A tryptophan near the C-terminus of the target, the UPF0102 protein B0I21_1023 from Sphingobacteriaceae, was the most distinctive residue of a site formed by a helix, a strand and adjoining loops. The binder was a helical miniprotein of 69 residues. All structures and binding effects described here were computed, and none was measured.

Target sequence: MAKHLDDGKRGEAMAADFLRSQGYKIVTTNWRDRYCEVDIIAKDGGTLVFVEVKARTSIHYGTPETFVDGRKQALLIRAADTYLALSNHEGEIRFDIVSVYLGQEHQIELIKDAFWSN

Starting binder: NLLKKIFEVALKKTGSPEKAKELLESSYETVFKLMEENGVPLTPEQKAKIENGPKLFKRALRKYARAAQ

This is the structural model for those sequences.
Amino acid sequence: MAKHLDDGKRGEAMAADFLRSQGYKIVTTNWRDRYCEVDIIAKDGGTLVFVEVKARTSIHYGTPETFVDGRKQALLIRAADTYLALSNHEGEIRFDIVSVYLGQEHQIELIKDAFWSN
Amino acid sequence: NLLKKIFEVALKKTGSPEKAKELLESSYETVFKLMEENGVPLTPEQKAKIENGPKLFKRALRKYARAAQ
Repeated sequence: MAKHLDDGKRGEAMAADFLRSQGYKIVTTNWRDRYCEVDIIAKDGGTLVFVEVKARTSIHYGTPETFVDGRKQALLIRAADTYLALSNHEGEIRFDIVSVYLGQEHQIELIKDAFWSN
Repeated sequence: NLLKKIFEVALKKTGSPEKAKELLESSYETVFKLMEENGVPLTPEQKAKIENGPKLFKRALRKYARAAQ
């Protein structure tokens, strides 16, 4: 008997596998601390990376499906700030977005340093 | 990059990376007023980013101050 993951969990698993293939080391997934949550925390070399995973059903030109709104960005920044206080990481930090396309194309898009260019 | 832009505005005003860092670390009101006075007022969302990551903000300022030396 097989259990099916919901689309969010499937997207997260695919994102983690993709990040590993790109040389990232996964630190943890679904990190939570009271009001803070991060889909994936990973390392890209010496950089600690906080990853937001977005699952979507199609690929279109444009930024709305890869866009993380300002409220969500602020929440992720708070989560990262909290995590750093707990982990004592001294290196660089970064925020990445991984868009996972769950349609027939099954493509993955990585946007590095997504929050600091806005 | 928002934080880099904020640092650059402060650097232009103070003439010194260390003084720019000190100015920006003094209060959020100082940061917000500085940006408004220089024609680039911060949106509520941008203000929220800064206020939600005080340690991240200080880390970024240190980085930019070192890079500007």

Initially, binder L3 rested against that tryptophan, W116, and binder L56 lay among target I77, D81, L84, I93 and F95. Each design was made from the best sequence so far, called the template. Throughout, the residues cited with numbers of 70 and above are the target's, and the rest are the binder's.

N52E+R59K appeared to hurt predicted binding. E52 added a salt bridge to target R78 and contact with I77. R59 had lain against L84 and hydrogen-bonded to the backbone of H89, E90 and G91, whereas K59 kept only the E90 bond and met I93. The new salt bridge was evidently not enough, but neither mutation could be blamed alone.

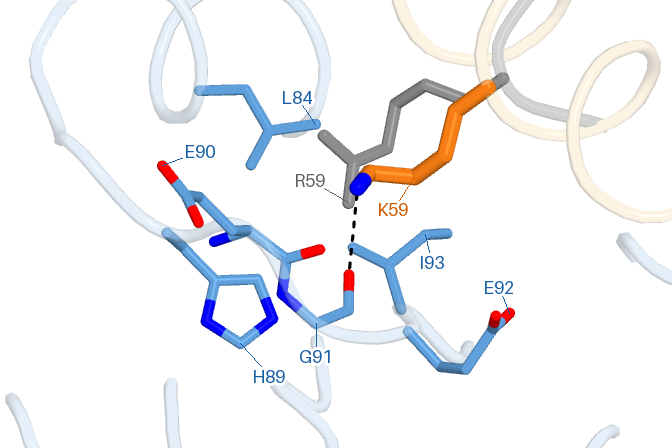
R59K beside target L84 and H89 to I93, with the old side chain gray, the new one orange and target residues blue. Dashes in these pictures mark polar contacts in a single prediction; only those that persist from model to model count as bonds in the text.

The N1S+R59W design was predicted to perform worse than the template. N1 had only grazed target S117, while R59 had engaged the loop around E90. The bulky indole may have fitted poorly there, but no reliable placement of the binder emerged to show this.

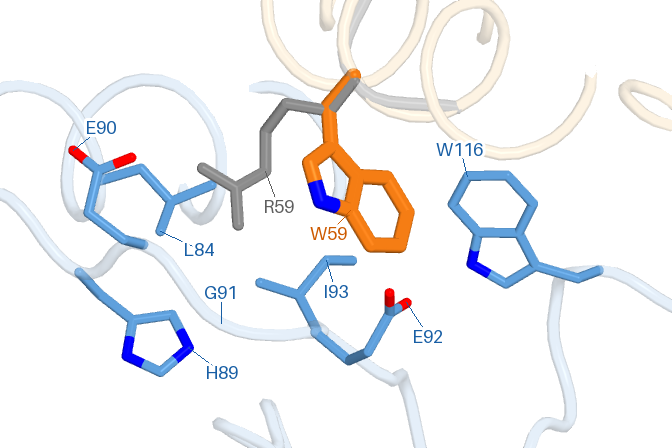
R59W, overlaid on the template pose, near target L84, E90 and W116.

A48I+N52S+R59V enhanced predicted affinity, and this design became the template. S52 kept the contacts with target A74 and R78, reached I77 and hydrogen-bonded to R78, suggesting that a small hydroxyl side chain suited this helix surface. I48 brushed A74, where alanine had made no lasting contact. V59 gave up the arginine's hydrogen bonds, which were therefore dispensable in this combination.

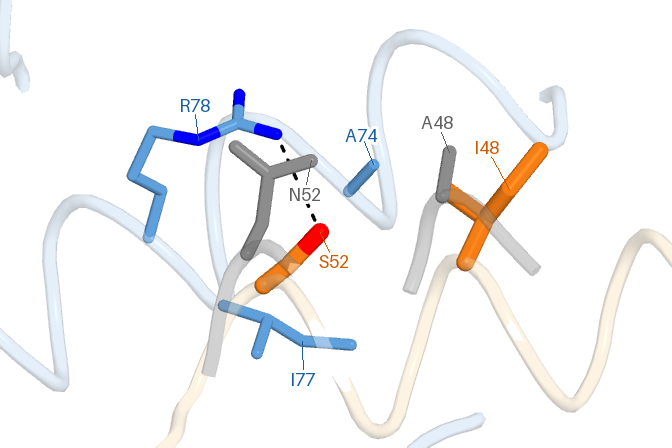
N52S and A48I facing target A74, I77 and R78.

With K55N+K63Y, modelled recognition of the target was much poorer. K55 had formed a salt bridge with target D81, and K63 had lain against E92. The variant could not be placed with confidence, but removing positive charge opposite these acidic residues was a plausible cause.

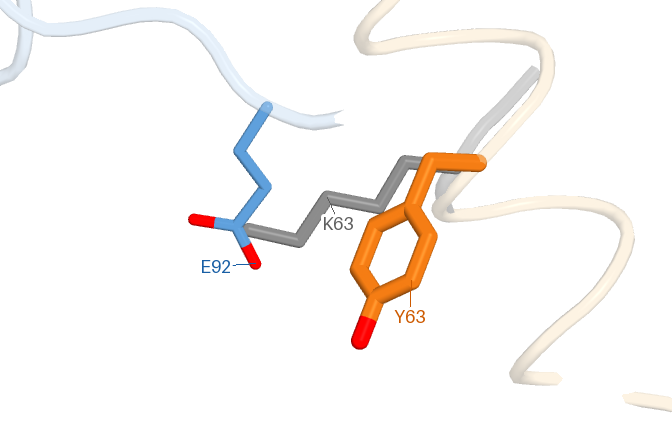
K63Y, overlaid on the template pose, beside target E92.

For N1D+K55V+L56A, the prediction was much worse binding. The binder adopted a different pose, and D1 lacked even the faint contact with target S117. V55 lost the D81 salt bridge and settled against A80, L84 and F95. A56 kept its backbone hydrogen bond to D81 but none of leucine's packing with I77, I93, F95 and W116, probably because a methyl group was too small for this hydrophobic pocket.

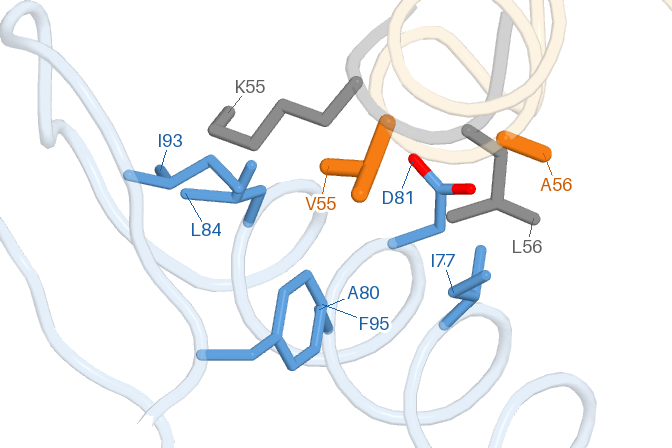
K55V and L56A near target I77, D81, L84 and F95, with the old binder overlaid on the new pose.

Computed binding after L56F+K63Y was much weaker. No dependable pose was obtained. The rigid phenyl ring may have crowded the pocket that held L56, but K63Y, which removed the charge facing target E92, had also been part of an earlier large loss.

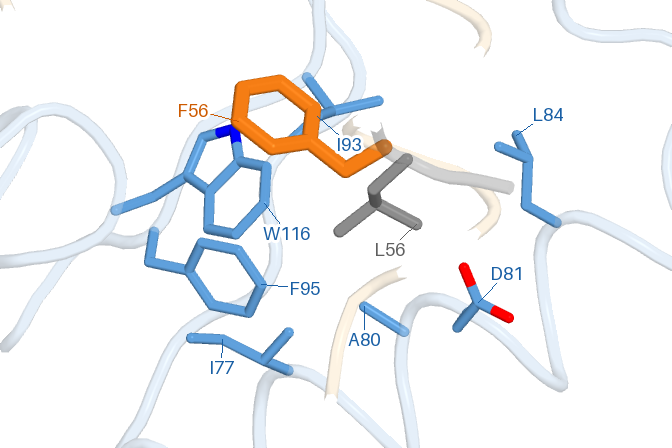
L56F, overlaid on the template pose, among target I77, I93, F95 and W116.

G53P+L56G seemed to hurt modelled binding severely. Binder G53 had sat in a loop skimming target I77, D81 and W116. Proline would restrict that loop, and glycine at position 56 would empty the pocket. Either could have mattered, as the bound arrangement remained uncertain.

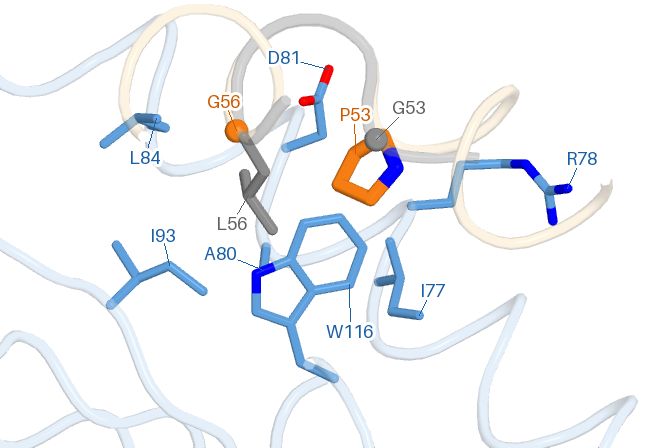
L56G and G53P, overlaid on the template pose, near target I77, D81 and W116.

Against the target, K49R+L56M was predicted to perform far worse than the template. R49 preserved the hydrogen bonds to target Q73 and the F115 backbone and added packing against Q73 and W116. M56 still met I77 and F95 but no longer I93 or W116. This pointed to poorer filling of the pocket by unbranched methionine, although that mutation was not tested alone.

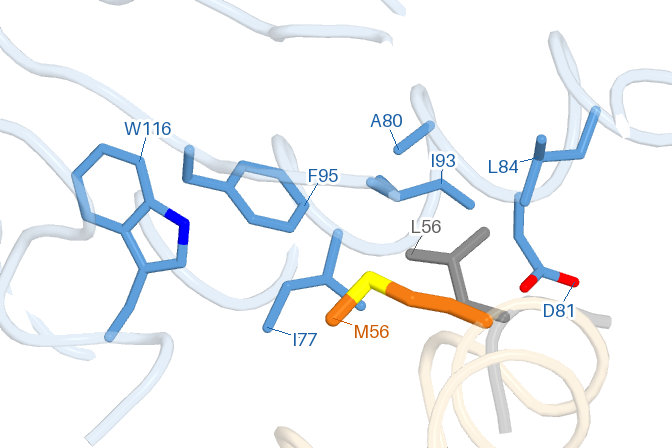
L56M among target I77, I93, F95 and W116.

L3F+Q46H greatly enhanced predicted affinity, and both mutations entered the template. Where L3 had contacted only target W116, F3 lay against W116 and S117, consistent with favorable aromatic packing. H46 lightly touched N118, whereas Q46 had had no stable partner. Elsewhere, binder R62 gained a hydrogen bond to the E90 backbone, and K49 lost its bond to Q73. The contacts made F3 the likelier contributor without proving it.

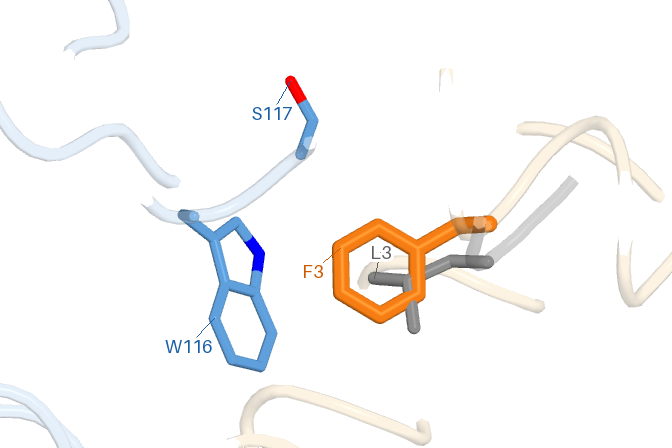
L3F against target W116 and S117.

In the L56M+F57I+K63R design, predicted recognition was much poorer. In the template, L56 had filled the pocket, F57 had grazed target W116, and K63 had formed a salt bridge with E92. The variant gave no trustworthy pose, although the outcome agreed with that of the earlier design containing M56.

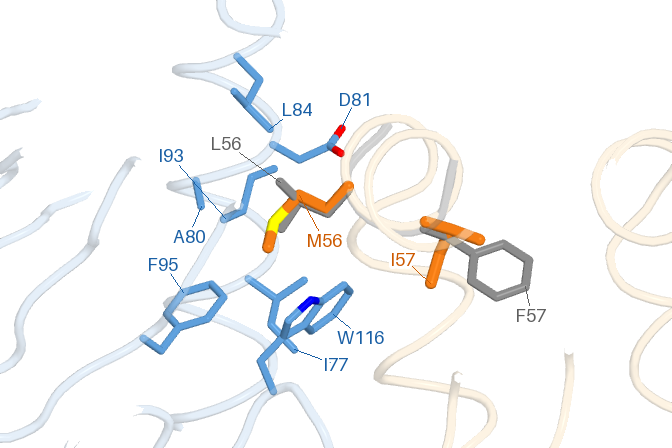
L56M and F57I near target I93, F95 and W116.

F3Y+R66K was expected to bind much less well. Y3 stayed against target W116 and hydrogen-bonded to it, but left S117. Neither residue at position 66 made a persistent contact. The salt bridge from binder K55 to D81 and the bond from R62 to E90 also disappeared, so accommodating the hydroxyl may have disturbed distant parts of the interface.

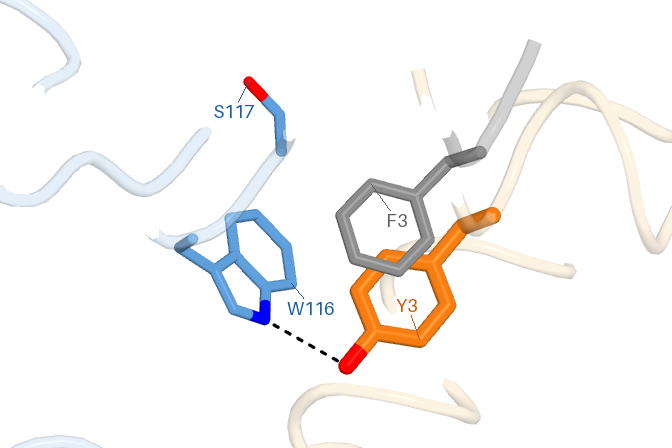
F3Y beside target W116 and S117.

Modelled binding after N1D+F3I was much weaker. D1 lay closer against target S117 than N1 had, while I3 contacted only W116. Binder K49 regained its bond to Q73, but L56 lost I77. Isoleucine probably could not replace the flat surface of the phenyl ring.

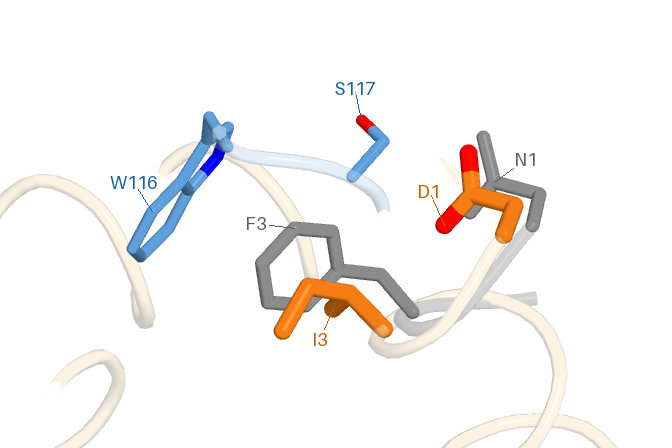
F3I and N1D beside target W116 and S117.

F3Y+L56V+A60L appeared to hurt computed binding. Y3 again lost target S117, and the shorter V56 retained much of the pocket but missed L84 and W116. L60 brushed I93, where alanine had brushed W116. Binder L2 lost its backbone hydrogen bond with S117, K49 exchanged F115 for Q73, S52 left I77, and N1 met W116. A looser hold on the target's C-terminal loop was one possible explanation.

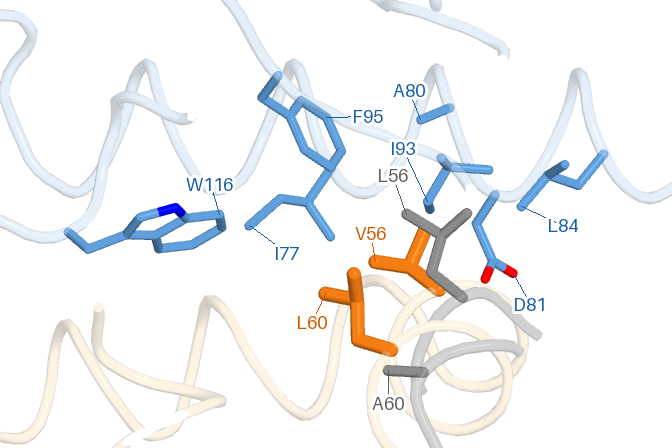
L56V and A60L near target L84, I93 and W116.

S52E+L56N+K63R was predicted to fare far worse than the template. S52 had fitted against target A74 and I77, and L56 among largely nonpolar side chains. Burying a polar amide in leucine's place would probably be costly, but without a reliable pose the effects could not be separated.

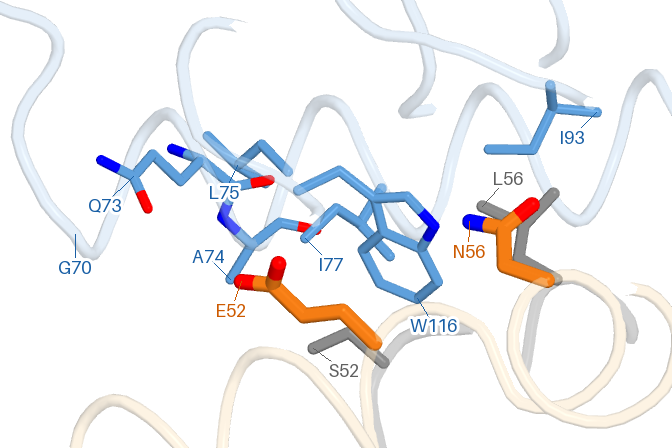
L56N and S52E, overlaid on the template pose, near target A74, I77 and I93.

F3I+K49A+K63R sharply reduced predicted affinity. I3 again lacked the contact with target S117. A49 lost the hydrogen bond to the F115 backbone and only skimmed I77 and W116. R63 kept the E92 salt bridge and reached G91, although neighboring R62 lost its bond to E90. The losses at binder positions 3 and 49 seemed the likelier causes.

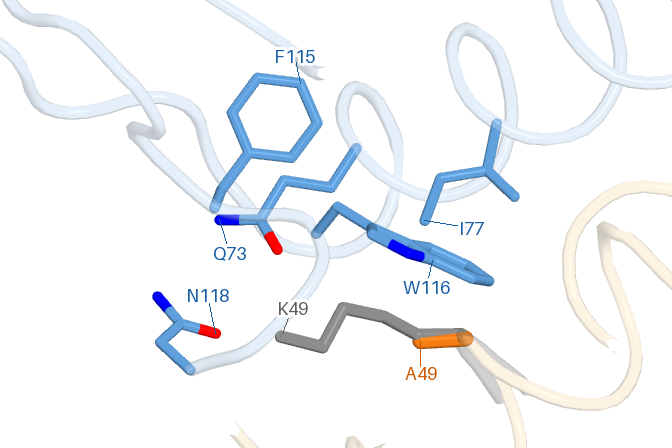
K49A near target Q73, I77, F115 and W116.

With H46Y+G53K, computed recognition was much poorer. H46 had been in marginal contact with target N118, and G53 with I77, D81 and W116. The binder loop may have needed glycine's small size or flexibility, but the variant's placement was too uncertain for contacts to explain the result.

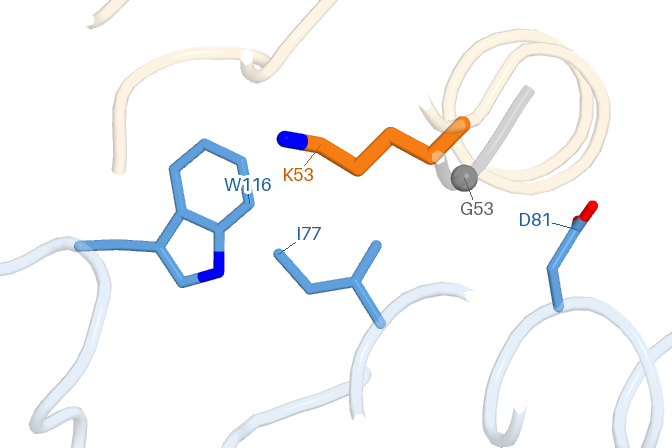
G53K near target I77, D81 and W116.

The best design overall carried L3F+Q46H+A48I+N52S+R59V. It had a confidently modelled interface and was predicted to bind far better than the starting binder.

Final binder: NLFKKIFEVALKKTGSPEKAKELLESSYETVFKLMEENGVPLTPEHKIKIESGPKLFKVALRKYARAAQ

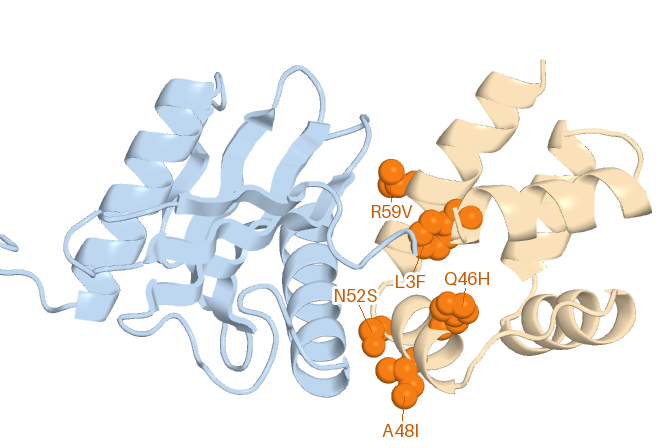
The final complex, with the target pale blue, the binder pale orange and side chains differing from the start as orange spheres.

Taken together, the predictions favored leucine at binder position 56, in the pocket lined by target I77, A80, L84, I93, F95 and W116, and phenylalanine at position 3, against W116 and S117. Around these hydrophobic anchors they favored lysines at 55 and 63 opposite target D81 and E92, a long hydrogen-bond donor at 49 reaching the F115 backbone, and small residues at 52 and 53. Hydrogen bonds from the binder backbone to D81 and S117, and from R62 to the E90 backbone, completed the interface.

The predictions disfavored designs with smaller, polar, aromatic or unbranched replacements for L56, tyrosine or isoleucine at 3, glutamate at 52, proline or lysine at 53, or no positive charge at 55 or 63. Because every design combined mutations, these preferences remained inferences from recurring outcomes and contacts.